A surface that mixes charged side chains, exposed backbone and scattered hydrophobic groups is a demanding one to bind, because every polar group that a binder covers loses water and needs a new partner. This site on chitooligosaccharide deacetylase is such a surface, assembled from helices, loops and a short stretch of strand.

The target sequence is: MDSTRSPMNARERVPFTAPHERPKLTLPGNARVAVWTILNIEVWEPDAAMPRTVLPPPMGQPLLPDIPNWAWHEYGMRQGFWRFMDVLTSRDLKATLALNGRCCEVYPQACAAARDAGFEFMGHGFVQRPMHKVEDQAAAIKATMAAIAEFTGKPPRGWESPGLTETAETADLLAEAGIEYVADWVLDDQPLDIKTRSGRLVSVPYTVEVNDVLMSAVEKKPSDEILRRGRDQFDRLYKEGETGPKIMAISIHPYLTGAPHRIRYLEELYDYILGHEDVVMWTGEQILDWYRGQVPAAR

The starting design is a 70-residue minibinder: MESRLERYRRLLRVWLEERSAGRPAGEGLTEEERRELREVYRAVLEDNSYPDWKEARRIMAEAYREFPSR

Folding the sequences together gives this model.
């Protein structure tokens, strides 16, 4: 890319292709669906405004510190995370963490449990701040990767931006930092390459509507929605996967699906999925390695 | 003599039956049996390295349908 040009826009990075134009992919044993669990580990400062609320401010006025909403998020790390660990490890499933780099400092016991269970660590910003609000994205990406590398012994291969936010330059900066895949670009049910000015970057598709922030915090659906929507999503992808494999991501947050009234529906969803023969249960980096093994780098 | 797949089915069913009955999963297995079961899970769920992994996957699916969580 000529350094005198503006960054590529999104359409330039991912030119449209119809499904019949996509590369033919084959999961091991002709499995139909690869199921990917994203476990979000986020740090929220007690004196900052909370982006998610369980209680609206009294009298409509924002109050700082927002203790009830901060405490609600903190309950997730104190209880919900550990429920997720039980659900996943009792089924011998590995998740991909989407974690803020600062979490390695603030929640070292949780990070150690995930590391020791073999979970993949994917970068999620150093703190929960949209990429548009980060003064030096390259430095923040590097700091996040360094924190994870120090904690786990290897840098993250994947990235999911806070709020899925990207500036026009973010994809280039991620690839230059050595990130190999990104979860910000929903786009499709299969992975695809994202063009950058240098370095290969793969989109591993994020199933944005199977995300408990959307279901529970934004749409405010009943406790069982992850099961209802998860089954419907899986069933359709499983049917379509007979003629070409599909990725299904399940994105969960400790303070949402980790609540006592929600957790059993996640258990039921996994048991439902595991009752099907033609699935694989992978981390993001396993999806990446599979895709790159079948699709050579463009140009 | 119990084949590798017959042993896998037996260990997996002990694990899931205990969970379905509300008991801590794996307490009816020896430490060695739990380790063995975990290694088969990984070989089946992650990389298809287990010999006869497709049949092992069928066994797993049948067990989860028989003993779902409550």
């Amino acid at each position: 890319m000529d350094s005198t040009r503006s960054p590529m826009n999104a359409r330039e990075r991912v030119p449209f292709t119809a499904p019949h134009e996509r590369p033919k992919l084959t999961l091991p044993g002709n499995a139909r669906v690869a199921v990917w669990t994203i476990l979000n580990i986020e740090v929220w400062e007690p004196d900052a405004a909370m982006p998610r609320t369980v209680l609206p401010p009294p009298m409509g006025q924002p109050l700082l510190p927002d203790i009830p909403n901060w405490a609600w998020h903190e309950y997730g790390m104190r209880q919900g995370f550990w429920r997720f660990m039980d659900v996943l490890t009792s089924r011998d499933l590995k998740a991909t963490l989407a974690l803020n780099g600062r979490c390695c400092e603030v929640y070292p016991q949780a990070c150690a449990a995930a590391r020791d269970a073999g979970f993949e660590f994917m970068g999620h910003g150093f703190v929960q701040r949209p990429m548009h609000k980060v003064e030096d994205q390259a430095a923040a990406i590097k700091a996040t990767m360094a924190a994870i590398a120090e904690f786990t012994g290897k840098p993250p291969r994947g990235w999911e931006s806070p709020g899925l936010t990207e500036t026009a330059e973010t994809a280039d900066l991620l690839a230059e930092a050595g990130i190999e895949y990104v979860a910000d670009w929903v786009l499709d049910d299969q992975p695809l390459d994202i063009k950058t000015r240098s370095g290969r970057l793969v989109s591993v598709p994020y199933t944005v509507e199977v995300n408990d922030v959307l279901m529970s915090a934004v749409e405010k659906k009943p406790s069982d929605e992850i099961l209802r929507r998860g089954r419907d999503q899986f069933d359709r992808l499983y049917k379509e996967g007979e003629t070409g494999p599909k990725i299904m991501a399940i994105s969960i947050h400790p303070y949402l699906t980790g609540a006592p009234h929600r957790i059993r529906y996640l258990e039921e969803l996994y048991d439902y999925i595991l009752g099907h023969e033609d699935v694989v249960m992978w981390t993001g980096e396993q999806i990446l390695d599979w895709y790159r093994g079948q699709v050579p780098a463009a140009r | 003599m119990e084949s590798r797949l017959e042993r896998y089915r037996r260990l997996l069913r002990v694990w899931l039956e205990e969970r379905s009955a509300g008991r801590p999963a794996g307490e009816g297995l020896t430490e060695e049996e739990r380790r063995e079961l975990r290694e088969v899970y990984r070989a089946v769920l992650e990389d298809n390295s287990y010999p006869d992994w497709k049949e092992a996957r069928r066994i797993m699916a049948e067990a989860y349908r028989e003993f779902p969580s409550r």

All structures and outcomes here come from a structural model, so they are plausible predictions that no measurement has confirmed. At the start, the binder's second helix lies against target residues R91, D92 and K94 and reaches the strand at M281 and W282. Its third helix follows the target from D271 to V279 and meets the loop at P28 and G29. Each variant is compared with its parent, the best design so far.

The first variant changes Y to E at position 41, in the second helix, and is far inferior by the score. The parent's tyrosine rests against the target's R91 and D92, whereas with glutamate the model cannot place the binder reliably. Repulsion from D92 is a reasonable guess at the cause, but there are no dependable new contacts to inspect.

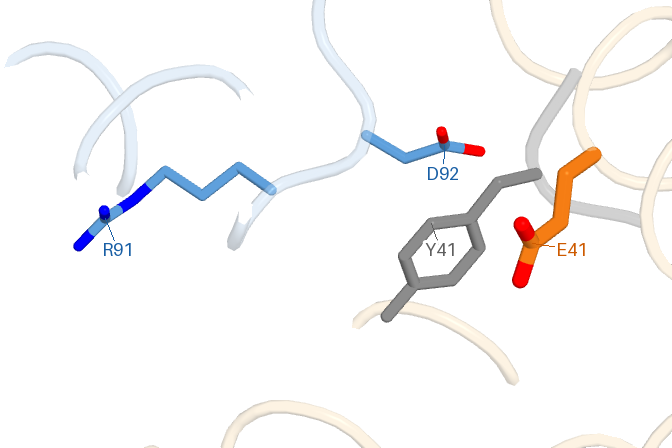
Y to E at position 41, with the old side chain in gray, the new one in orange and target residues R91 and D92 in blue. Here and below, any dashes link polar atoms that lie close in one sampled model; the text goes by what most predictions agree on, which may be fewer bonds.

Mutating Y to D at position 41 is computed to be unfavorable. Again the ring that lay on the target's R91 and D92 is gone, and the binder's placement becomes uncertain. Since acids of both lengths fare poorly, the trouble probably lies in their shared charge or the lost packing. The starting design remains the parent.

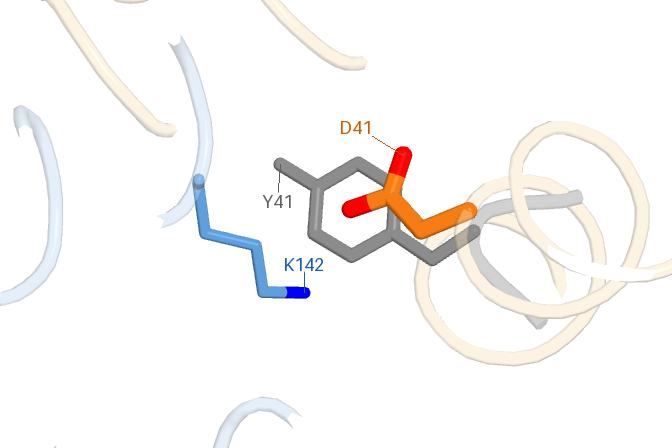
Y to D at position 41, with the old binder laid onto the new pose and target residue K142 drawn.

With Y to R at position 41, the variant is far superior by the score. Arginine keeps the packing against the target's R91 and D92, and adds a salt bridge to D92 and a hydrogen bond to the backbone of S90. Elsewhere, binder E46 gains a hydrogen bond to target Q286. Arginine seems to suit this spot because its long stem can pack while its positive tip serves both an acid and a backbone carbonyl. This variant becomes the parent.

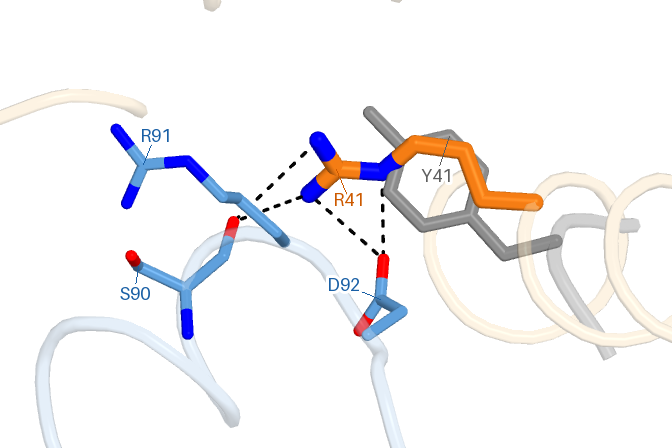
Y to R at position 41, shown with target residues S90, R91 and D92.

One helical turn along, L to N at position 45 is computed to be favorable. Leucine lies against the target's L93 and M281, and its backbone hydrogen-bonds to that of M281. Asparagine preserves all of this and also bonds to the backbone of target R91 and D92. The likely lesson is that a position with hydrophobic neighbors can still reward an amide when backbone groups lie within reach. N45 is carried forward alongside R41.

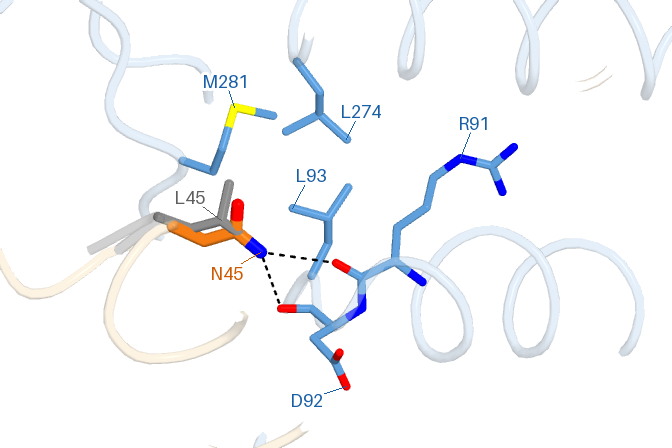
L to N at position 45, among target residues R91, D92, L93, L274 and M281.

In the third helix, Y to I at position 64 is far inferior by the score. Both side chains touch the target's D271 and L274, so the visible differences lie elsewhere. Packing is lost between binder E46 and target K94, binder W53 and target V280, and binder A61 and target H276. In exchange, binder W15 bonds to the backbone of target S90, and E46 meets target W282. A short, branched side chain may seat the helix differently from a flat ring, disturbing distant contacts. Y64 stays.

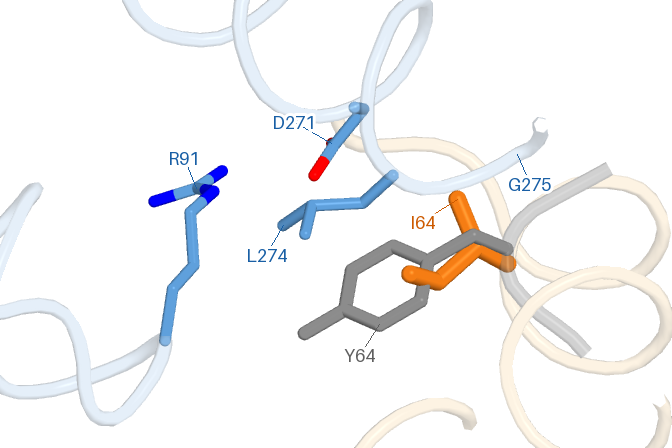
Y to I at position 64, with target residues R91, D271, L274 and G275.

Changing R to S at position 38 is computed to be neutral. Arginine leans on the target's D92, and serine replaces that contact with a hydrogen bond to the same residue. The exchange appears even, which suggests that an arginine near an acid is not automatically valuable. The parent keeps R38.

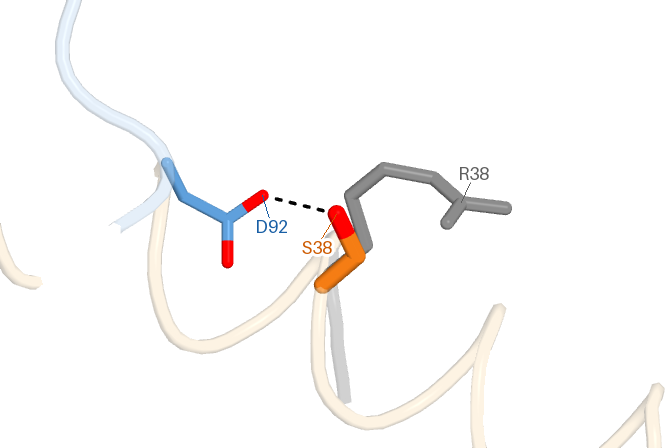
R to S at position 38, beside target residue D92.

At the binder's C terminus, R to L at position 70 leaves the score essentially unchanged. Neither residue makes lasting contact with the target, which probably explains the indifference. Binder R57 trades a hydrogen bond to the backbone of target E277 for packing against V279, with no evident net effect, and the mutation is not kept.

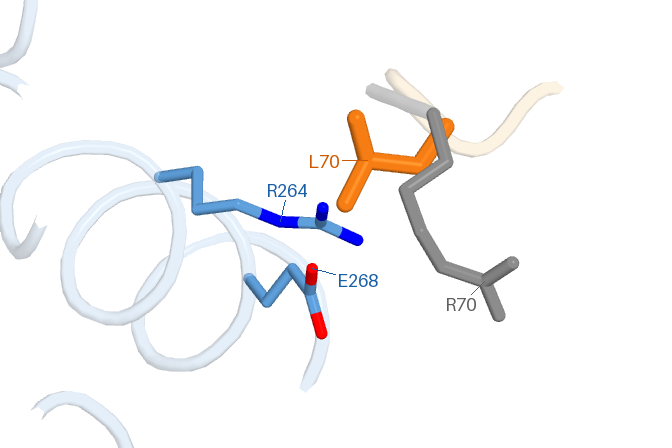
R to L at position 70, with target residues R264 and E268.

Next door, S to N at position 69 is on a par with the parent by the score. Serine hydrogen-bonds to the target's D271 through both backbone and side chain, while asparagine only grazes target R91, E267 and D271. Hydrogen bonds from a terminal loop may be worth little, since water can readily replace them. S69 is retained.

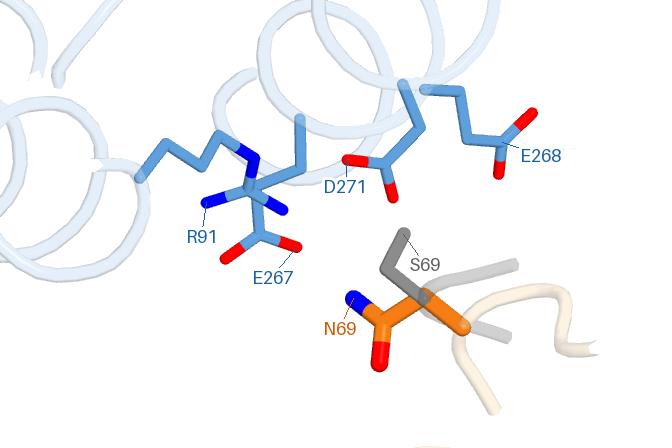
S to N at position 69, near target residues R91, E267, E268 and D271.

The mutation of A to L at position 61 is computed to be strongly unfavorable. Alanine fits against the target's G275, H276 and E277, whereas leucine contacts L274 instead and the binder shifts. Binder R19 loses its salt bridge to target D271, and binder R38 and R41 lose their packing on target D92 and R91, respectively. New contacts from binder E46 to target W282, and from binder N48 to target G29 and E277, do not compensate. The helix apparently passes too close to the target here to admit a leucine.

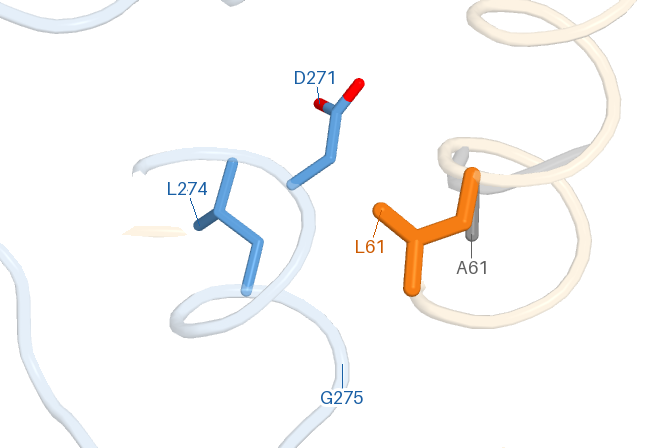
A to L at position 61, with the old binder laid onto the new pose and target residues D271, L274 and G275 drawn.

A variant with A to T at position 61 is inferior by the score. Threonine touches the same target residues as alanine, G275 through E277, and binder R57 adds packing against target V279, so the contacts alone do not explain the drop. Taken with leucine, the result suggests a tight space in which even modest extra bulk has a cost. The parent keeps A61.

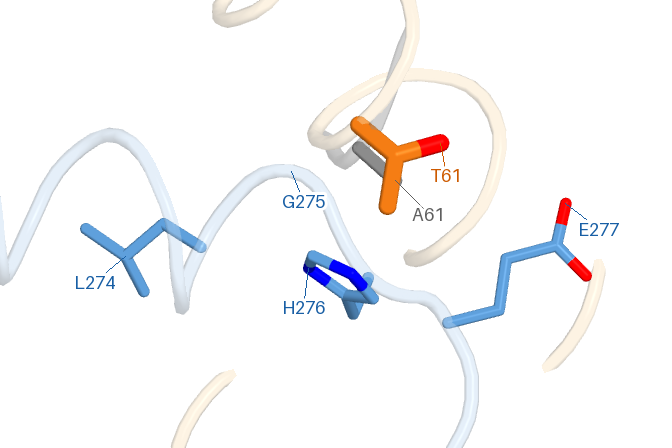
A to T at position 61, with target residues L274, G275, H276 and E277.

Back in the second helix, R to Q at position 42 makes no appreciable difference to the score. The parent's arginine rests on the target's D92, while glutamine only brushes D92 and K94. Neither the charge nor that packing seems to matter much at this position, and the parent is unchanged.

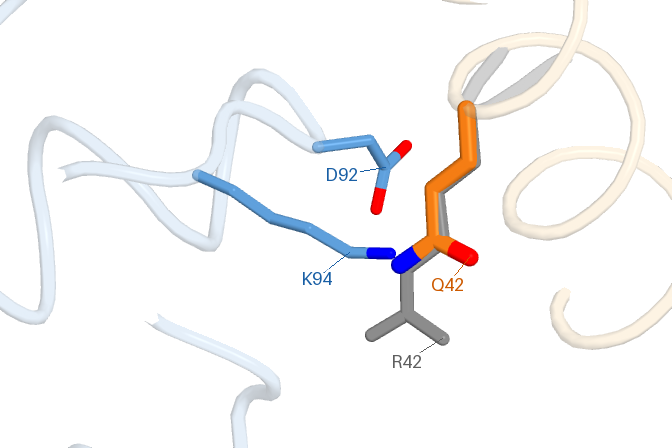
R to Q at position 42, beside target residues D92 and K94.

Mutating R to H at position 41 is computed to be unfavorable. Histidine touches and hydrogen-bonds to the target's D92, but lacks arginine's salt bridge and its contacts with S90 and R91. Binder N45 also loses its bonds to the backbone of target R91 and D92 and its packing on L93. Other binder residues step in, W15 bonding to the backbone of target S90 and R34 engaging target T89 and D92, without making up the difference. Histidine, shorter and mostly uncharged, probably cannot do arginine's several jobs, so R41 stays.

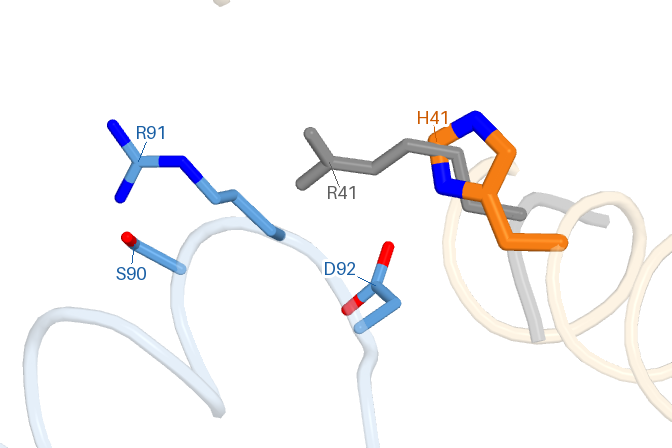
R to H at position 41, with target residues S90, R91 and D92.

The variant carrying Y to F at position 64 is inferior by the score. Phenylalanine lies on the target's D271 and L274 just as tyrosine does, so the contacts offer no explanation. Only the hydroxyl is removed, which implies that it contributes something, perhaps by suiting the polar surroundings. Together with the isoleucine result, this suggests that both ring and hydroxyl matter, and Y64 is retained.

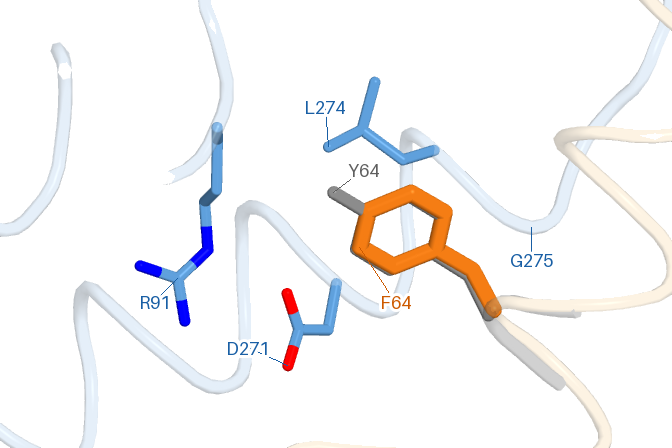
Y to F at position 64, among target residues R91, D271, L274 and G275.

In the loop between the second and third helices, N to P at position 48 is computed to be favorable. Asparagine touches the target's P28, while proline reaches both P28 and V280. Its nonpolar ring plausibly suits this small hydrophobic patch, and its restricted backbone may also steady the loop. P48 joins R41 and N45 in the new parent.

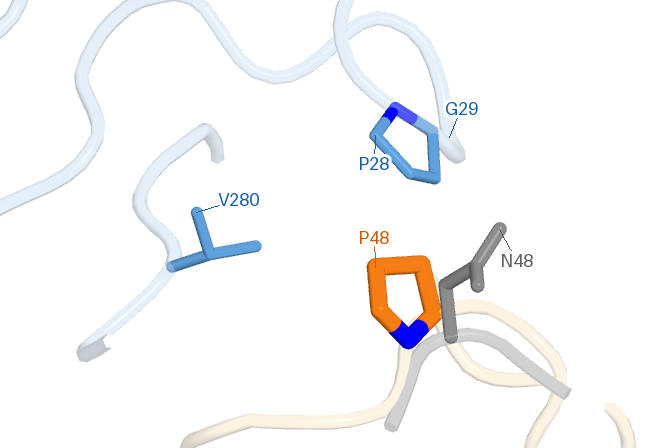
N to P at position 48, with target residues P28, G29 and V280.

Changing R to Y at position 41, which restores the starting residue, gives a variant inferior by the score. Tyrosine still lies against the target's R91 and D92, but the salt bridge to D92 and the bond to the S90 backbone disappear. Binder R57 also moves a hydrogen bond from the backbone of target E277 to that of L274. Arginine's advantage thus persists with N45 and P48 present, likely through its polar contacts, and R41 stays.

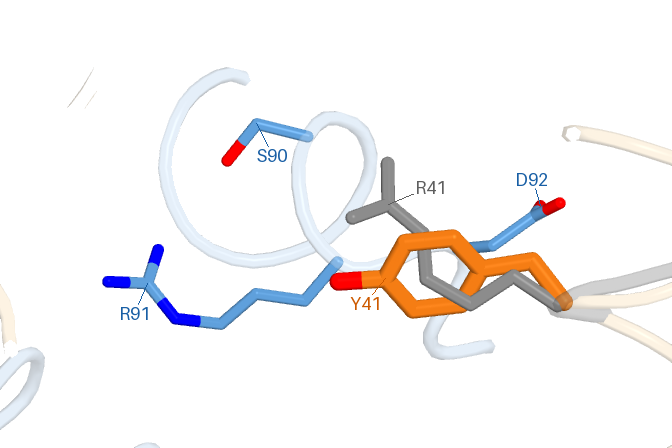
R to Y at position 41, beside target residues S90, R91 and D92.

A charge reversal, R to E at position 38, is computed to be neutral. Glutamate rests on the target's D92 as arginine does, although it brings like charges close together. Along with the serine result, this suggests a tolerant position, perhaps because water screens the charges here. The same substitute fares very differently one turn away at position 41. The mutation is not kept.

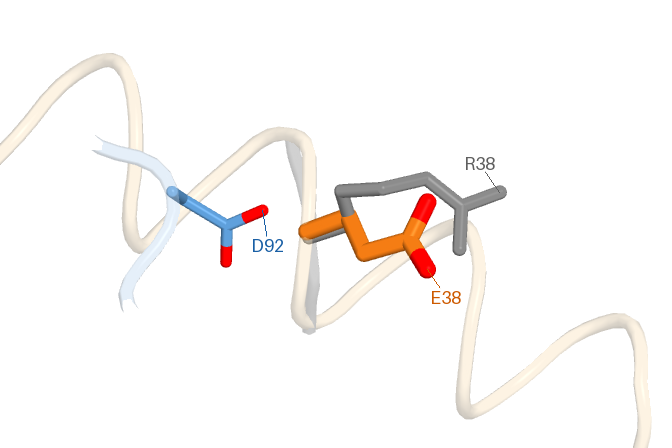
R to E at position 38, with target residue D92.

The best design overall carries Y to R at position 41, L to N at position 45 and N to P at position 48. It is far superior to the start by the score, and its interface is predicted with confidence.

Its sequence is: MESRLERYRRLLRVWLEERSAGRPAGEGLTEEERRELREVRRAVNEDPSYPDWKEARRIMAEAYREFPSR

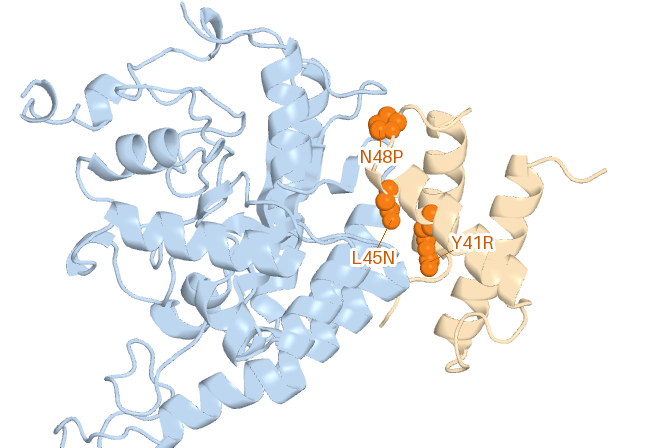
The whole final complex, with the target in pale blue, the binder in pale orange and the side chains that differ from the start as orange spheres.

For this target, the predictions favor a binder that engages the stretch from S90 to L93 through backbone as well as side chains. That means arginine at binder position 41, long and positive enough to pair with target D92 while reaching S90, and asparagine at 45 to bond to the neighboring backbone while packing against target L93 and M281. They also favor proline at 48 against target P28 and V280, a small alanine at 61 against target G275 through E277, and tyrosine at 64 over target D271 and L274. Modelled salt bridges from binder R19, E46, K54 and R58 to target D271, K94, D278 and E277, respectively, surround these positions, though no variant tests them directly.

Binder positions 38, 42, 69 and 70 tolerate the substitutions tried. The choices to avoid, as far as the predictions go, are acids at 41, with histidine and tyrosine also falling short there, extra bulk at 61, and the loss of either the ring or the hydroxyl at 64.